The target was CheC, a putative inhibitor of MCP methylation from Spirochaetales, and the binder was an 88-residue minibinder.

Target sequence: MQAKIINPFLAAAIALFKDTFGLEAVAGEIYAVQDQINHRWEISGVLGITGDHHGVVALRLPRVLADKMLHKSGVHTRDEHERQEMVNNMVGELTNIIAGNAANQFEDADIDISPPVVVLGAHHEIHWPRIAPVIGIPFRTPAGPFEVDVCLQ
Starting binder sequence: DEELREAFIRDTREYVEEYGEPYDPDSDEDLEEFFELFFEEFYEKYLEDKDFDEDSEEFLELKRILKKLFKFLVRLIFKEMRRRARNQ

Computed backbone of the complex, before any changes:
């Protein structure tokens, strides 16, 4: 997977976290994701990309970070059920923003983005297409770590 | 400025609750119109006395960032309001 495909997602994630939450995200070393079951992400927003590039993109984060981000968004919830629903809505929207902003940086490419799906639970699975390696872009913030996983051709 | 961000978030919620009904959160055109009306009030309340050069790259970038934050918040708030309406 080429740097010109990865760098748009890296830039989009950094900008989103800074602009929306005031969180400085520092990227770690990009790696090939090997273990799709033994991971630490409790929430993933997942969407498909079609057109001149195709594949799957995921925004992955721990519940603690998602809760802090929801709080920083000013959302008022009455109970845990409502909080979980609003976290899901937020993560889905954030995934859509990252993918959309990254796709806009693909020059001369016609790209469509599917609605996101939110997957929950320790050790949840994402069905990655067998078209390319799954590349992980890890980040650290003062509020916790997150990752953007990209499987794109 | 964190205090300004917190004020922006608070005022966005209040504005959506008071004036949001005619706007479609799935329409980017609607959200941009809604933002311009909101930003006029927000600017007057928090930014006017700071004597910004409204043609500067600094101000234009601030406004662009605030527009993105506004659209994100409005979409999230509308989902919250729609959920609460269904549960009543």
């Amino acid at each position: 997977m080429q740097a010109k495909i990865i760098n748009p997602f890296l830039a989009a994630a950094i900008a989103l976290f800074k602009d929306t939450f005031g969180l400085e995200a520092v990227a770690g070393e990009i790696y090939a994701v090997q273990d799709q079951i033994n991971h630490r992400w409790e929430i993933s927003g997942v969407l498909g990309i079609t057109g001149d590039h195709h594949g799957v993109v995921a925004l992955r984060l721990p519940r603690v970070l998602a809760d802090k981000m929801l709080h920083k968004s000013g959302v008022h919830t009455r109970d845990e059920h409502e909080r979980q629903e609003m976290v899901n809505n937020m993560v889905g929207e954030l995934t859509n923003i990252i993918a959309g902003n990254a796709a806009n940086q693909f020059e001369d490419a016609d790209i469509d983005i599917s609605p996101p799906v939110v997957v929950l639970g320790a050790h949840h699975e994402i069905h990655w297409p067998r078209i390319a390696p799954v590349i992980g872009i890890p980040f650290r913030t003062p509020a916790g770590p997150f990752e953007v996983d990209v499987c794109l051709q | 400025d964190e205090e300004l961000r917190e004020a922006f978030i608070r005022d966005t919620r209040e504005y959506v609750e008071e004036y949001g009904e005619p706007y479609d959160p799935d329409s980017d055109e609607d959200l941009e119109e809604f933002f311009e009306l909101f930003f006029e009030e927000f600017y007057e309340k928090y930014l006017e006395d700071k004597d910004f050069d409204e043609d500067s790259e600094e101000f234009l970038e601030l406004k662009r960032i605030l527009k993105k934050l506004f659209k994100f918040l409005v979409r999230l708030i509308f989902k919250e309001m729609r959920r609460r309406a269904r549960n009543q």

Every structure and every effect on binding described here was computed by a structure prediction model judging the interface; nothing was measured.

## Round 1: R5T

The first mutation replaced Arg5, on the binder's first helix, with threonine. The arginine side chain hydrogen-bonded to the backbone of the target's Thr20 and lay against Phe21.

Binding of the binder after R5T was predicted to be far worse than that of the incumbent, so the starting design stayed. The model did not settle on a placement for Thr5, so its contacts can't be read. The likely problem is size: threonine is much shorter than arginine and may not reach the same partners.

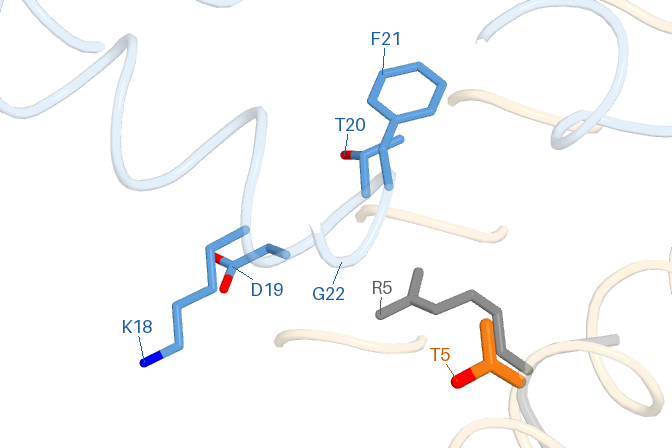
Close-up of R5T, with the old side chain in gray, the new one in orange and target residues Lys18, Asp19, Thr20, Phe21 and Gly22 in blue. Each close-up shows one of several predicted models, with close polar atoms joined by dashes; the text follows the consensus of the predictions, so the two can differ.

## Round 2: R5Y

The same position was then given a tyrosine. Arg5 was still the incumbent residue, bonded to the Thr20 backbone and resting on the target's Phe21.

The R5Y variant was predicted to show binding on par with the incumbent, and Arg5 was kept. Tyr5 held the hydrogen bond to the Thr20 backbone, though the packing on Phe21 no longer appeared. Tyrosine is large and carries a polar hydroxyl, which probably lets it stand in for arginine here.

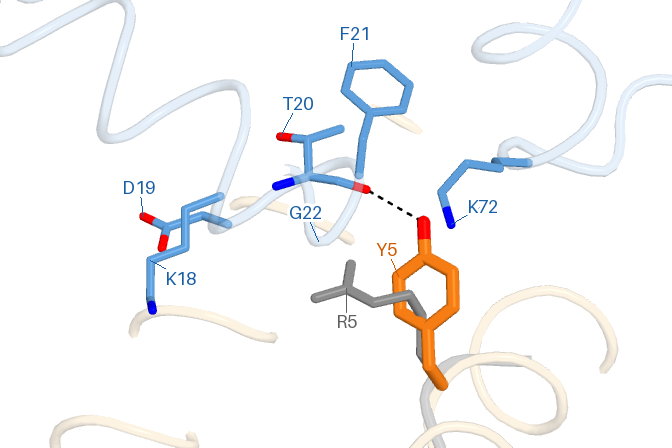
Close-up of R5Y, with target residues Lys18, Asp19, Thr20, Phe21, Gly22 and Lys72.

## Round 3: R13T

Arg13 lies two turns further along helix 1. Its side chain hydrogen-bonded to the backbone of the target's Gly74 and packed against His76. The mutation made it threonine.

Due to R13T, the interaction was undermined, according to the prediction, and the incumbent was unchanged. Thr13 had no reliable position in the model. A short side chain probably cannot cover the ground that arginine did.

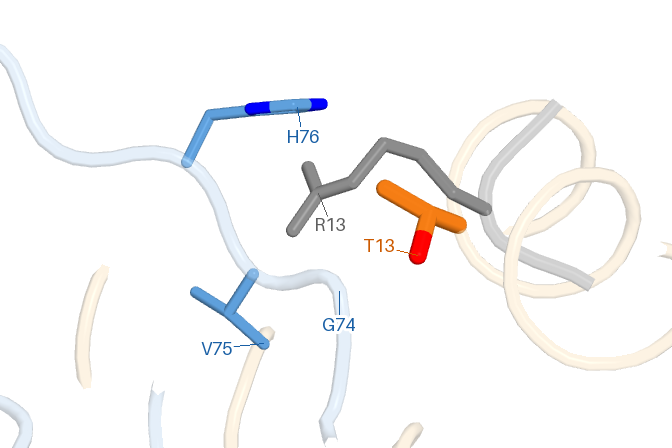
Close-up of R13T, with target residues Gly74, Val75 and His76.

## Round 4: R13M

Methionine was tried next in place of Arg13, the residue that bonded to the Gly74 backbone and touched His76 on the target.

On this prediction, R13M would make binding weaker, so Arg13 remained. Again the new side chain could not be placed with confidence. Methionine is long but has neither charge nor hydrogen-bonding groups like arginine's, so length alone was probably not enough.

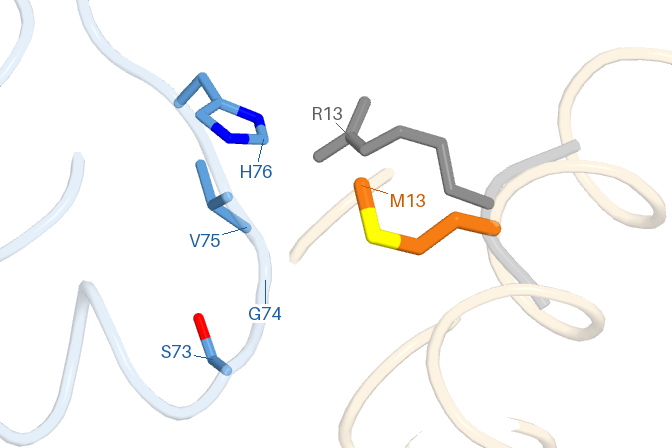
Close-up of R13M, with target residues Ser73, Gly74, Val75 and His76.

## Round 5: F72I

Phe72, on helix 3, had the broadest set of contacts in the binder. Its ring sat among the target's Thr20, Phe21, Met90, Glu93 and Leu94. The mutation put isoleucine there.

Annotation for F72I: strongly affinity-reducing, as a prediction. The incumbent held. No trustworthy pose emerged for Ile72, but the side chain is smaller and lacks the aromatic ring, so it would be expected to fill this site less well.

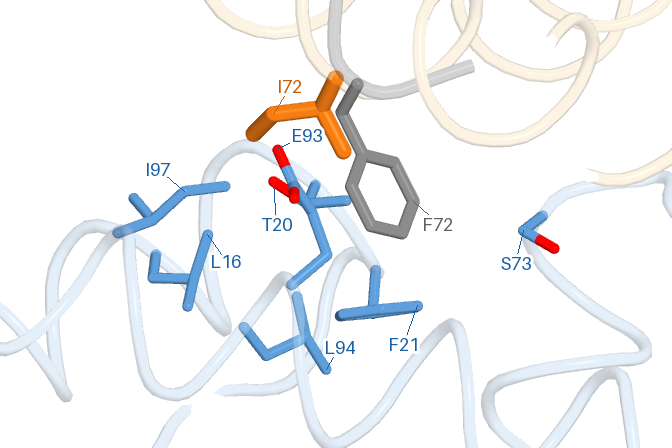
Close-up of F72I, with target residues Leu16, Thr20, Phe21, Ser73, Glu93, Leu94 and Ile97.

## Round 6: L76I

One turn along helix 3 from Phe72, Leu76 nestled against the target's Val75, Met86, Asn89 and Met90. Isoleucine has the same atoms in a different arrangement, branching closer to the main chain.

Assessed L76I; the binder was predicted to underperform the incumbent, and Leu76 stayed. The contacts of Ile76 could not be read with confidence. Since size and greasiness barely change, the shape of the side chain is the likeliest culprit.

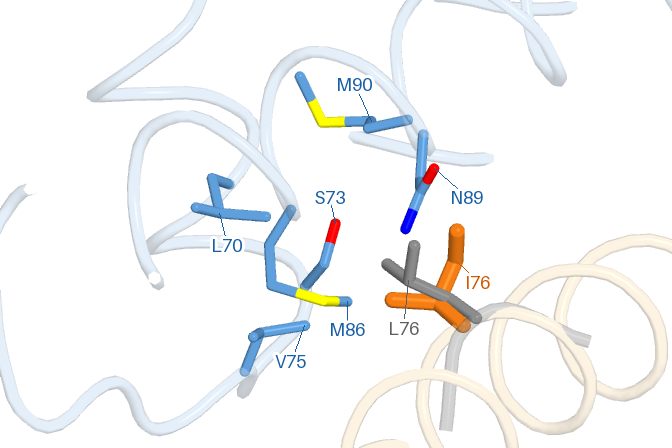
Close-up of L76I, with target residues Leu70, Ser73, Val75, Met86, Asn89 and Met90.

## Round 7: E2T

Glu2, near the start of helix 1, made only marginal contact with the target's Lys72. The mutation exchanged it for threonine.

Binding of the binder after E2T was predicted to be on par with that of the incumbent, which was retained. Thr2 had no lasting contact with the target. Although glutamate and lysine carry opposite charges, the original contact was probably too slight to matter.

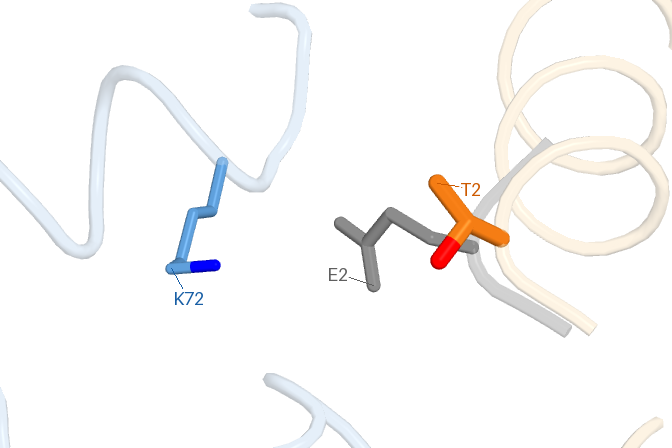
Close-up of E2T, with target residue Lys72.

## Round 8: R5Q

Position 5 came up again, this time with glutamine replacing the arginine that bonded to the Thr20 backbone and packed on the target's Phe21.

The R5Q variant was predicted to bind less strongly than the incumbent, and Arg5 was kept. Gln5 was not placed reliably. It is polar, but smaller than either arginine or tyrosine, which suggests that polarity without bulk falls short here.

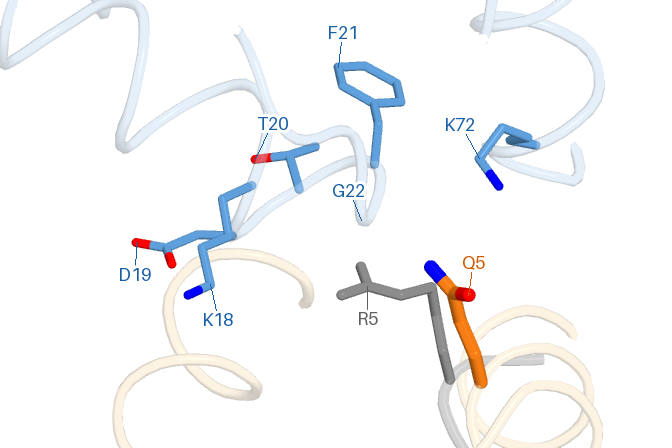
Close-up of R5Q, with target residues Lys18, Asp19, Thr20, Phe21, Gly22 and Lys72.

## Round 9: F72L

Leucine was the next replacement for Phe72, whose ring was surrounded by the target's Thr20, Phe21, Met90, Glu93 and Leu94.

Due to F72L, the interaction was undermined, on the model's estimate, though by less than with isoleucine. The incumbent stood. Leu72 lacked a dependable pose. Like isoleucine, it is greasy but smaller than phenylalanine and not aromatic, so the same loss of filling is the probable reason.

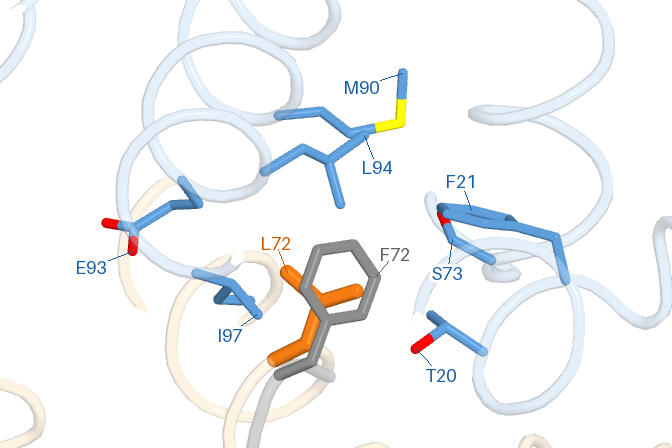
Close-up of F72L, with target residues Thr20, Phe21, Ser73, Met90, Glu93, Leu94 and Ile97.

## Round 10: F72E

A third mutation at this site swapped Phe72 for glutamate, putting a charged group where the ring had met the target's Phe21, Met90 and Leu94, along with Thr20 and Glu93.

On this prediction, F72E would make binding much weaker, and Phe72 was retained. Glu72 could not be positioned with confidence. A negative charge is a poor match for greasy neighbors, and the target's Glu93 would be expected to repel it.

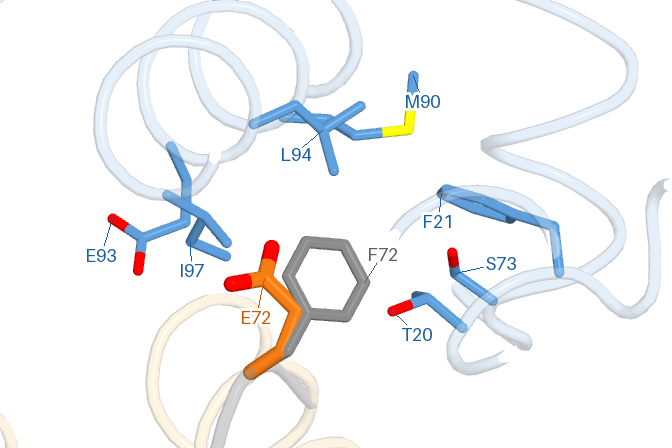
Close-up of F72E, with the variant laid onto the earlier design's pose and target residues Thr20, Phe21, Ser73, Met90, Glu93, Leu94 and Ile97.

## Round 11: E80Q

Glu80 is one turn beyond Leu76 on helix 3, where it packed against the target's Met86. The mutation to glutamine kept nearly the same shape but removed the negative charge.

Annotation for E80Q: strongly affinity-enhancing, as a prediction. The E80Q design became the new incumbent. Gln80 kept its packing on Met86 and added hydrogen bonds to the His76 backbone and to Glu82 of the target. Arg13 lost its bond to the Gly74 backbone, evidently without spoiling the result. The likely gain is that a neutral amide can sit beside the acidic Glu82 without repulsion and bond to it.

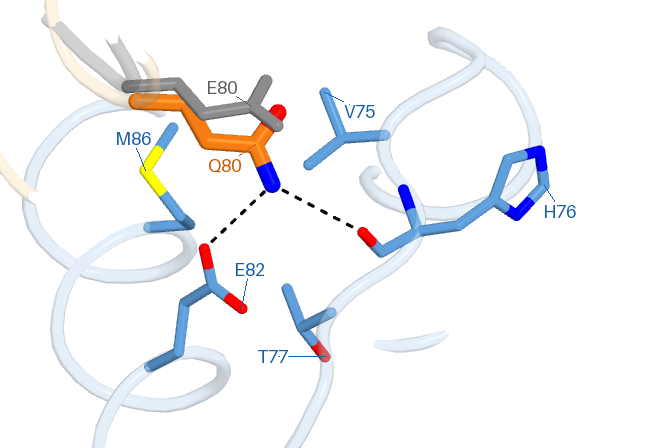
Close-up of E80Q, with target residues Val75, His76, Thr77, Glu82 and Met86.

## Round 12: D28E

On the E80Q background, Asp28 of helix 2 was changed to glutamate. Asp28 had no steady contact with the target.

Assessed D28E; the binder was predicted to perform like the incumbent, which was left as it was. Glu28 made no steady contact either. The charge is the same and the site seems to lie outside the interface, so little change would be expected.

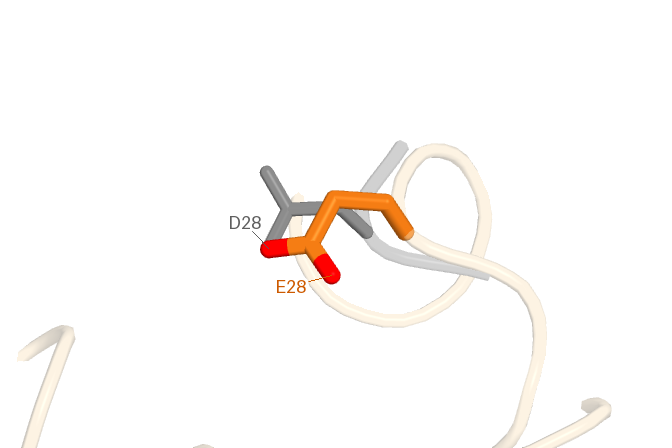
Close-up of D28E, with no target residue close enough to be drawn.

## Round 13: I9L

Ile9, between Arg5 and Arg13 on helix 1, made only glancing contact with the target's Lys72, Ser73 and Gly74. Leucine replaced it.

Binding of the binder after I9L was predicted to be on par with that of the incumbent, and Ile9 stayed. Leu9 packed more firmly on Ser73, but the two side chains are equal in size and similarly greasy, which probably explains the small effect.

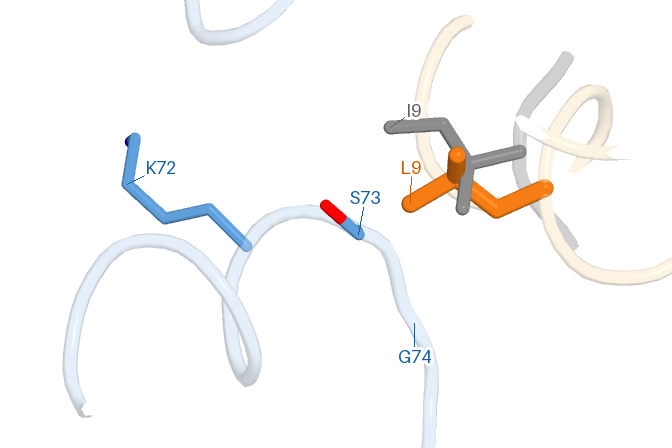
Close-up of I9L, with target residues Lys72, Ser73 and Gly74.

## Round 14: L76V

Leu76, still seated against the target's Val75, Met86, Asn89 and Met90, was now shortened to valine.

The L76V variant was predicted to bind far less strongly than the incumbent, so it was set aside. Val76 touched Asn89, Met90 and Glu93 but lost Val75 and Met86. Nearby, Gln80 and Arg84 both lost their bonds to the His76 backbone and Lys79 its packing on Asn89, while Arg13 regained its bond to Gly74. The smaller side chain probably leaves this greasy site underfilled.

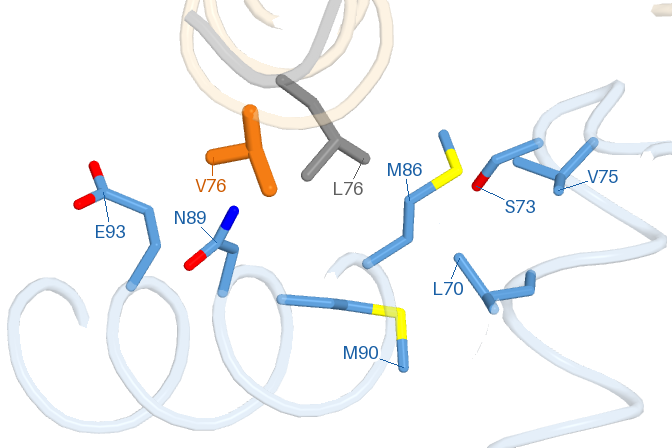
Close-up of L76V, with target residues Leu70, Ser73, Val75, Met86, Asn89, Met90 and Glu93.

## Round 15: Q80N

Gln80, with its hydrogen bonds to Glu82 and the His76 backbone and its packing on Met86, was changed to asparagine. The amide is the same, on a shorter side chain.

Due to Q80N, the interaction was badly undermined, by the model's reckoning, and Gln80 was kept. Asn80 still packed on the target's Met86, but both hydrogen bonds were gone, even as Arg13 recovered its bond to the Gly74 backbone. The shorter side chain probably cannot reach both partners.

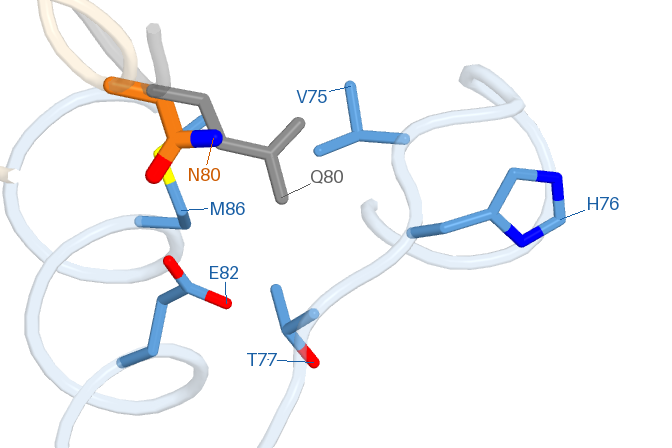
Close-up of Q80N, with target residues Val75, His76, Thr77, Glu82 and Met86.

## Round 16: R83Y

Arg83, toward the end of helix 3, formed a salt bridge with the target's Glu85 and packed on Glu82 and Glu85. The mutation replaced it with tyrosine.

On this prediction, R83Y would make binding stronger, and the design carrying both E80Q and R83Y became the incumbent. Tyr83 gave up the salt bridge but kept the packing on both glutamates, adding packing on His81 and a hydrogen bond to it. Neighboring Arg84 also came to pack on Glu82. An aromatic ring with a hydroxyl probably suits His81 well enough to repay the lost charge pair.

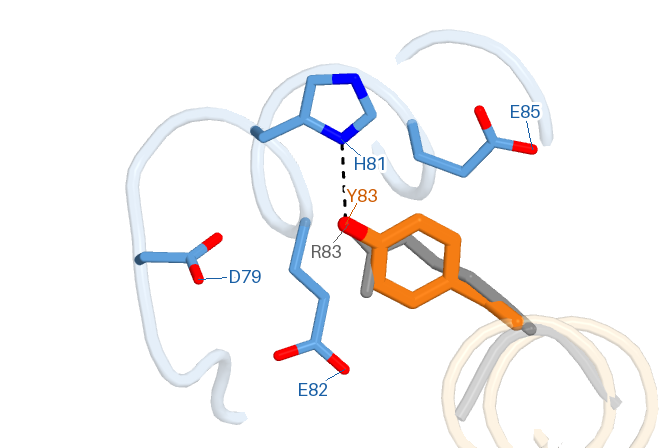
Close-up of R83Y, with target residues Asp79, His81, Glu82 and Glu85.

## Round 17: L76Y

Leu76 was next enlarged to tyrosine, at the site lined by the target's Val75, Met86, Asn89 and Met90.

Annotation for L76Y: strongly affinity-reducing, as a prediction. The incumbent stayed. Tyr76 kept all four contacts and added packing on the target's Leu70 and a hydrogen bond to the Met86 backbone. Tyr83 also gained packing on Met86, while Phe72 lost Met90. The contact list does not explain so large a drop; tyrosine may simply be too bulky here.

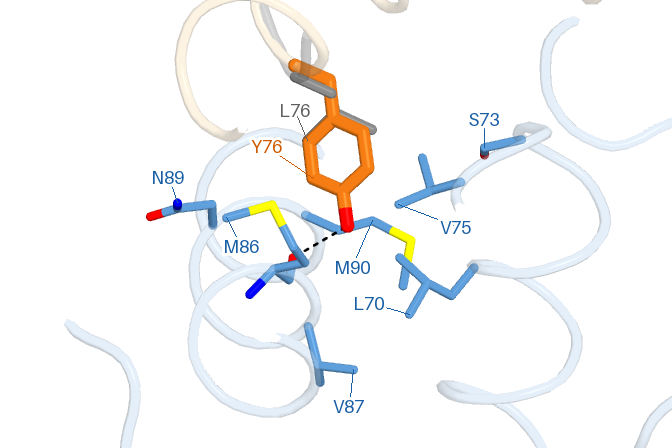
Close-up of L76Y, with target residues Leu70, Ser73, Val75, Met86, Val87, Asn89 and Met90.

## Round 18: K79Y

Lys79, on helix 3 just before Gln80, packed against the target's Asn89. It too was changed to tyrosine.

Assessed K79Y; the binder was predicted to perform like the incumbent, and Lys79 was retained. Tyr79 packed on Glu85, Met86 and Asn89 and hydrogen-bonded to Glu85, while Leu76 lost its packing on Asn89. The new contacts may have been offset by that loss and by giving up a positive charge near Glu85.

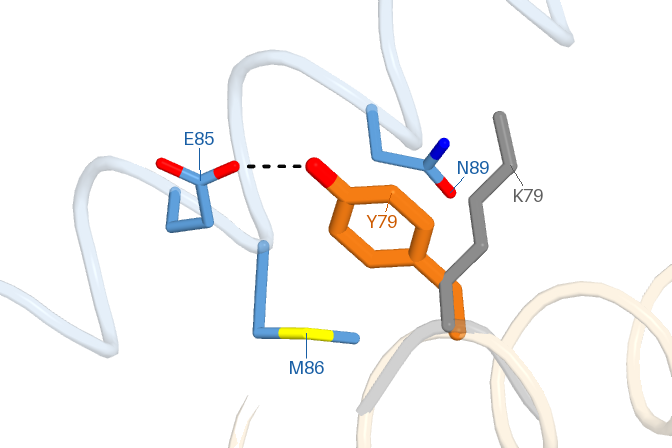
Close-up of K79Y, with target residues Glu85, Met86 and Asn89.

## The final design

The best design was the start plus E80Q and R83Y, predicted to bind far better than the starting binder.

Final binder sequence: DEELREAFIRDTREYVEEYGEPYDPDSDEDLEEFFELFFEEFYEKYLEDKDFDEDSEEFLELKRILKKLFKFLVRLIFKQMRYRARNQ

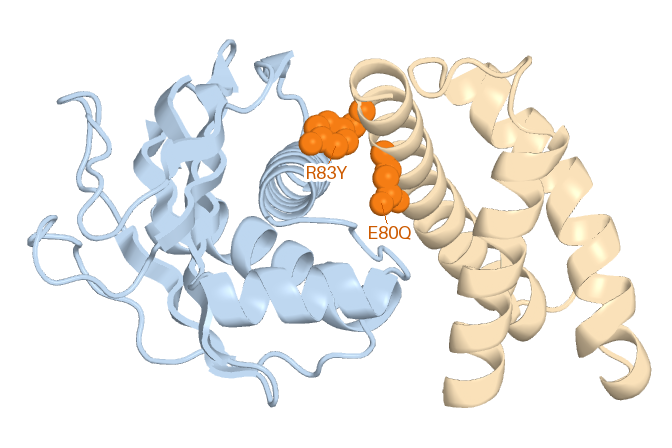
The whole final complex, with the target in pale blue, the binder in pale orange and the side chains that differ from the start, Gln80 and Tyr83, as orange spheres.

## What this target wants from a binder

The predictions favor a third helix that presents a greasy center and a polar end. At position 72, phenylalanine fits among Thr20, Phe21, Met90 and Leu94; smaller greasy side chains and a negative charge were all predicted to cost binding. Position 76 favors leucine specifically: isoleucine, valine and tyrosine were all predicted to fare worse, so both shape and size appear to count.

Further along, the target's acidic stretch around Glu82 and Glu85 calls for care with charge. Position 80 favors a neutral amide with glutamine's reach, neither glutamate nor the shorter asparagine. Position 83 favors tyrosine over arginine beside His81, though no other residue was tried there.

On the first helix, position 5 favors a large side chain that can bond to the Thr20 backbone, either arginine or tyrosine, and threonine and glutamine look like poor choices. Arginine at 13 was preferred to threonine and methionine, but those comparisons predate E80Q, and its bond to Gly74 was absent from the better designs, so the reason remains uncertain.

Positions 2, 9, 28 and 79 tolerated the single change tried at each, so they offer some freedom but no demonstrated gain. Ile65, Leu69, Leu73, Arg75 and Arg84 also touch the target in the final model, but were never varied, so their importance is untested.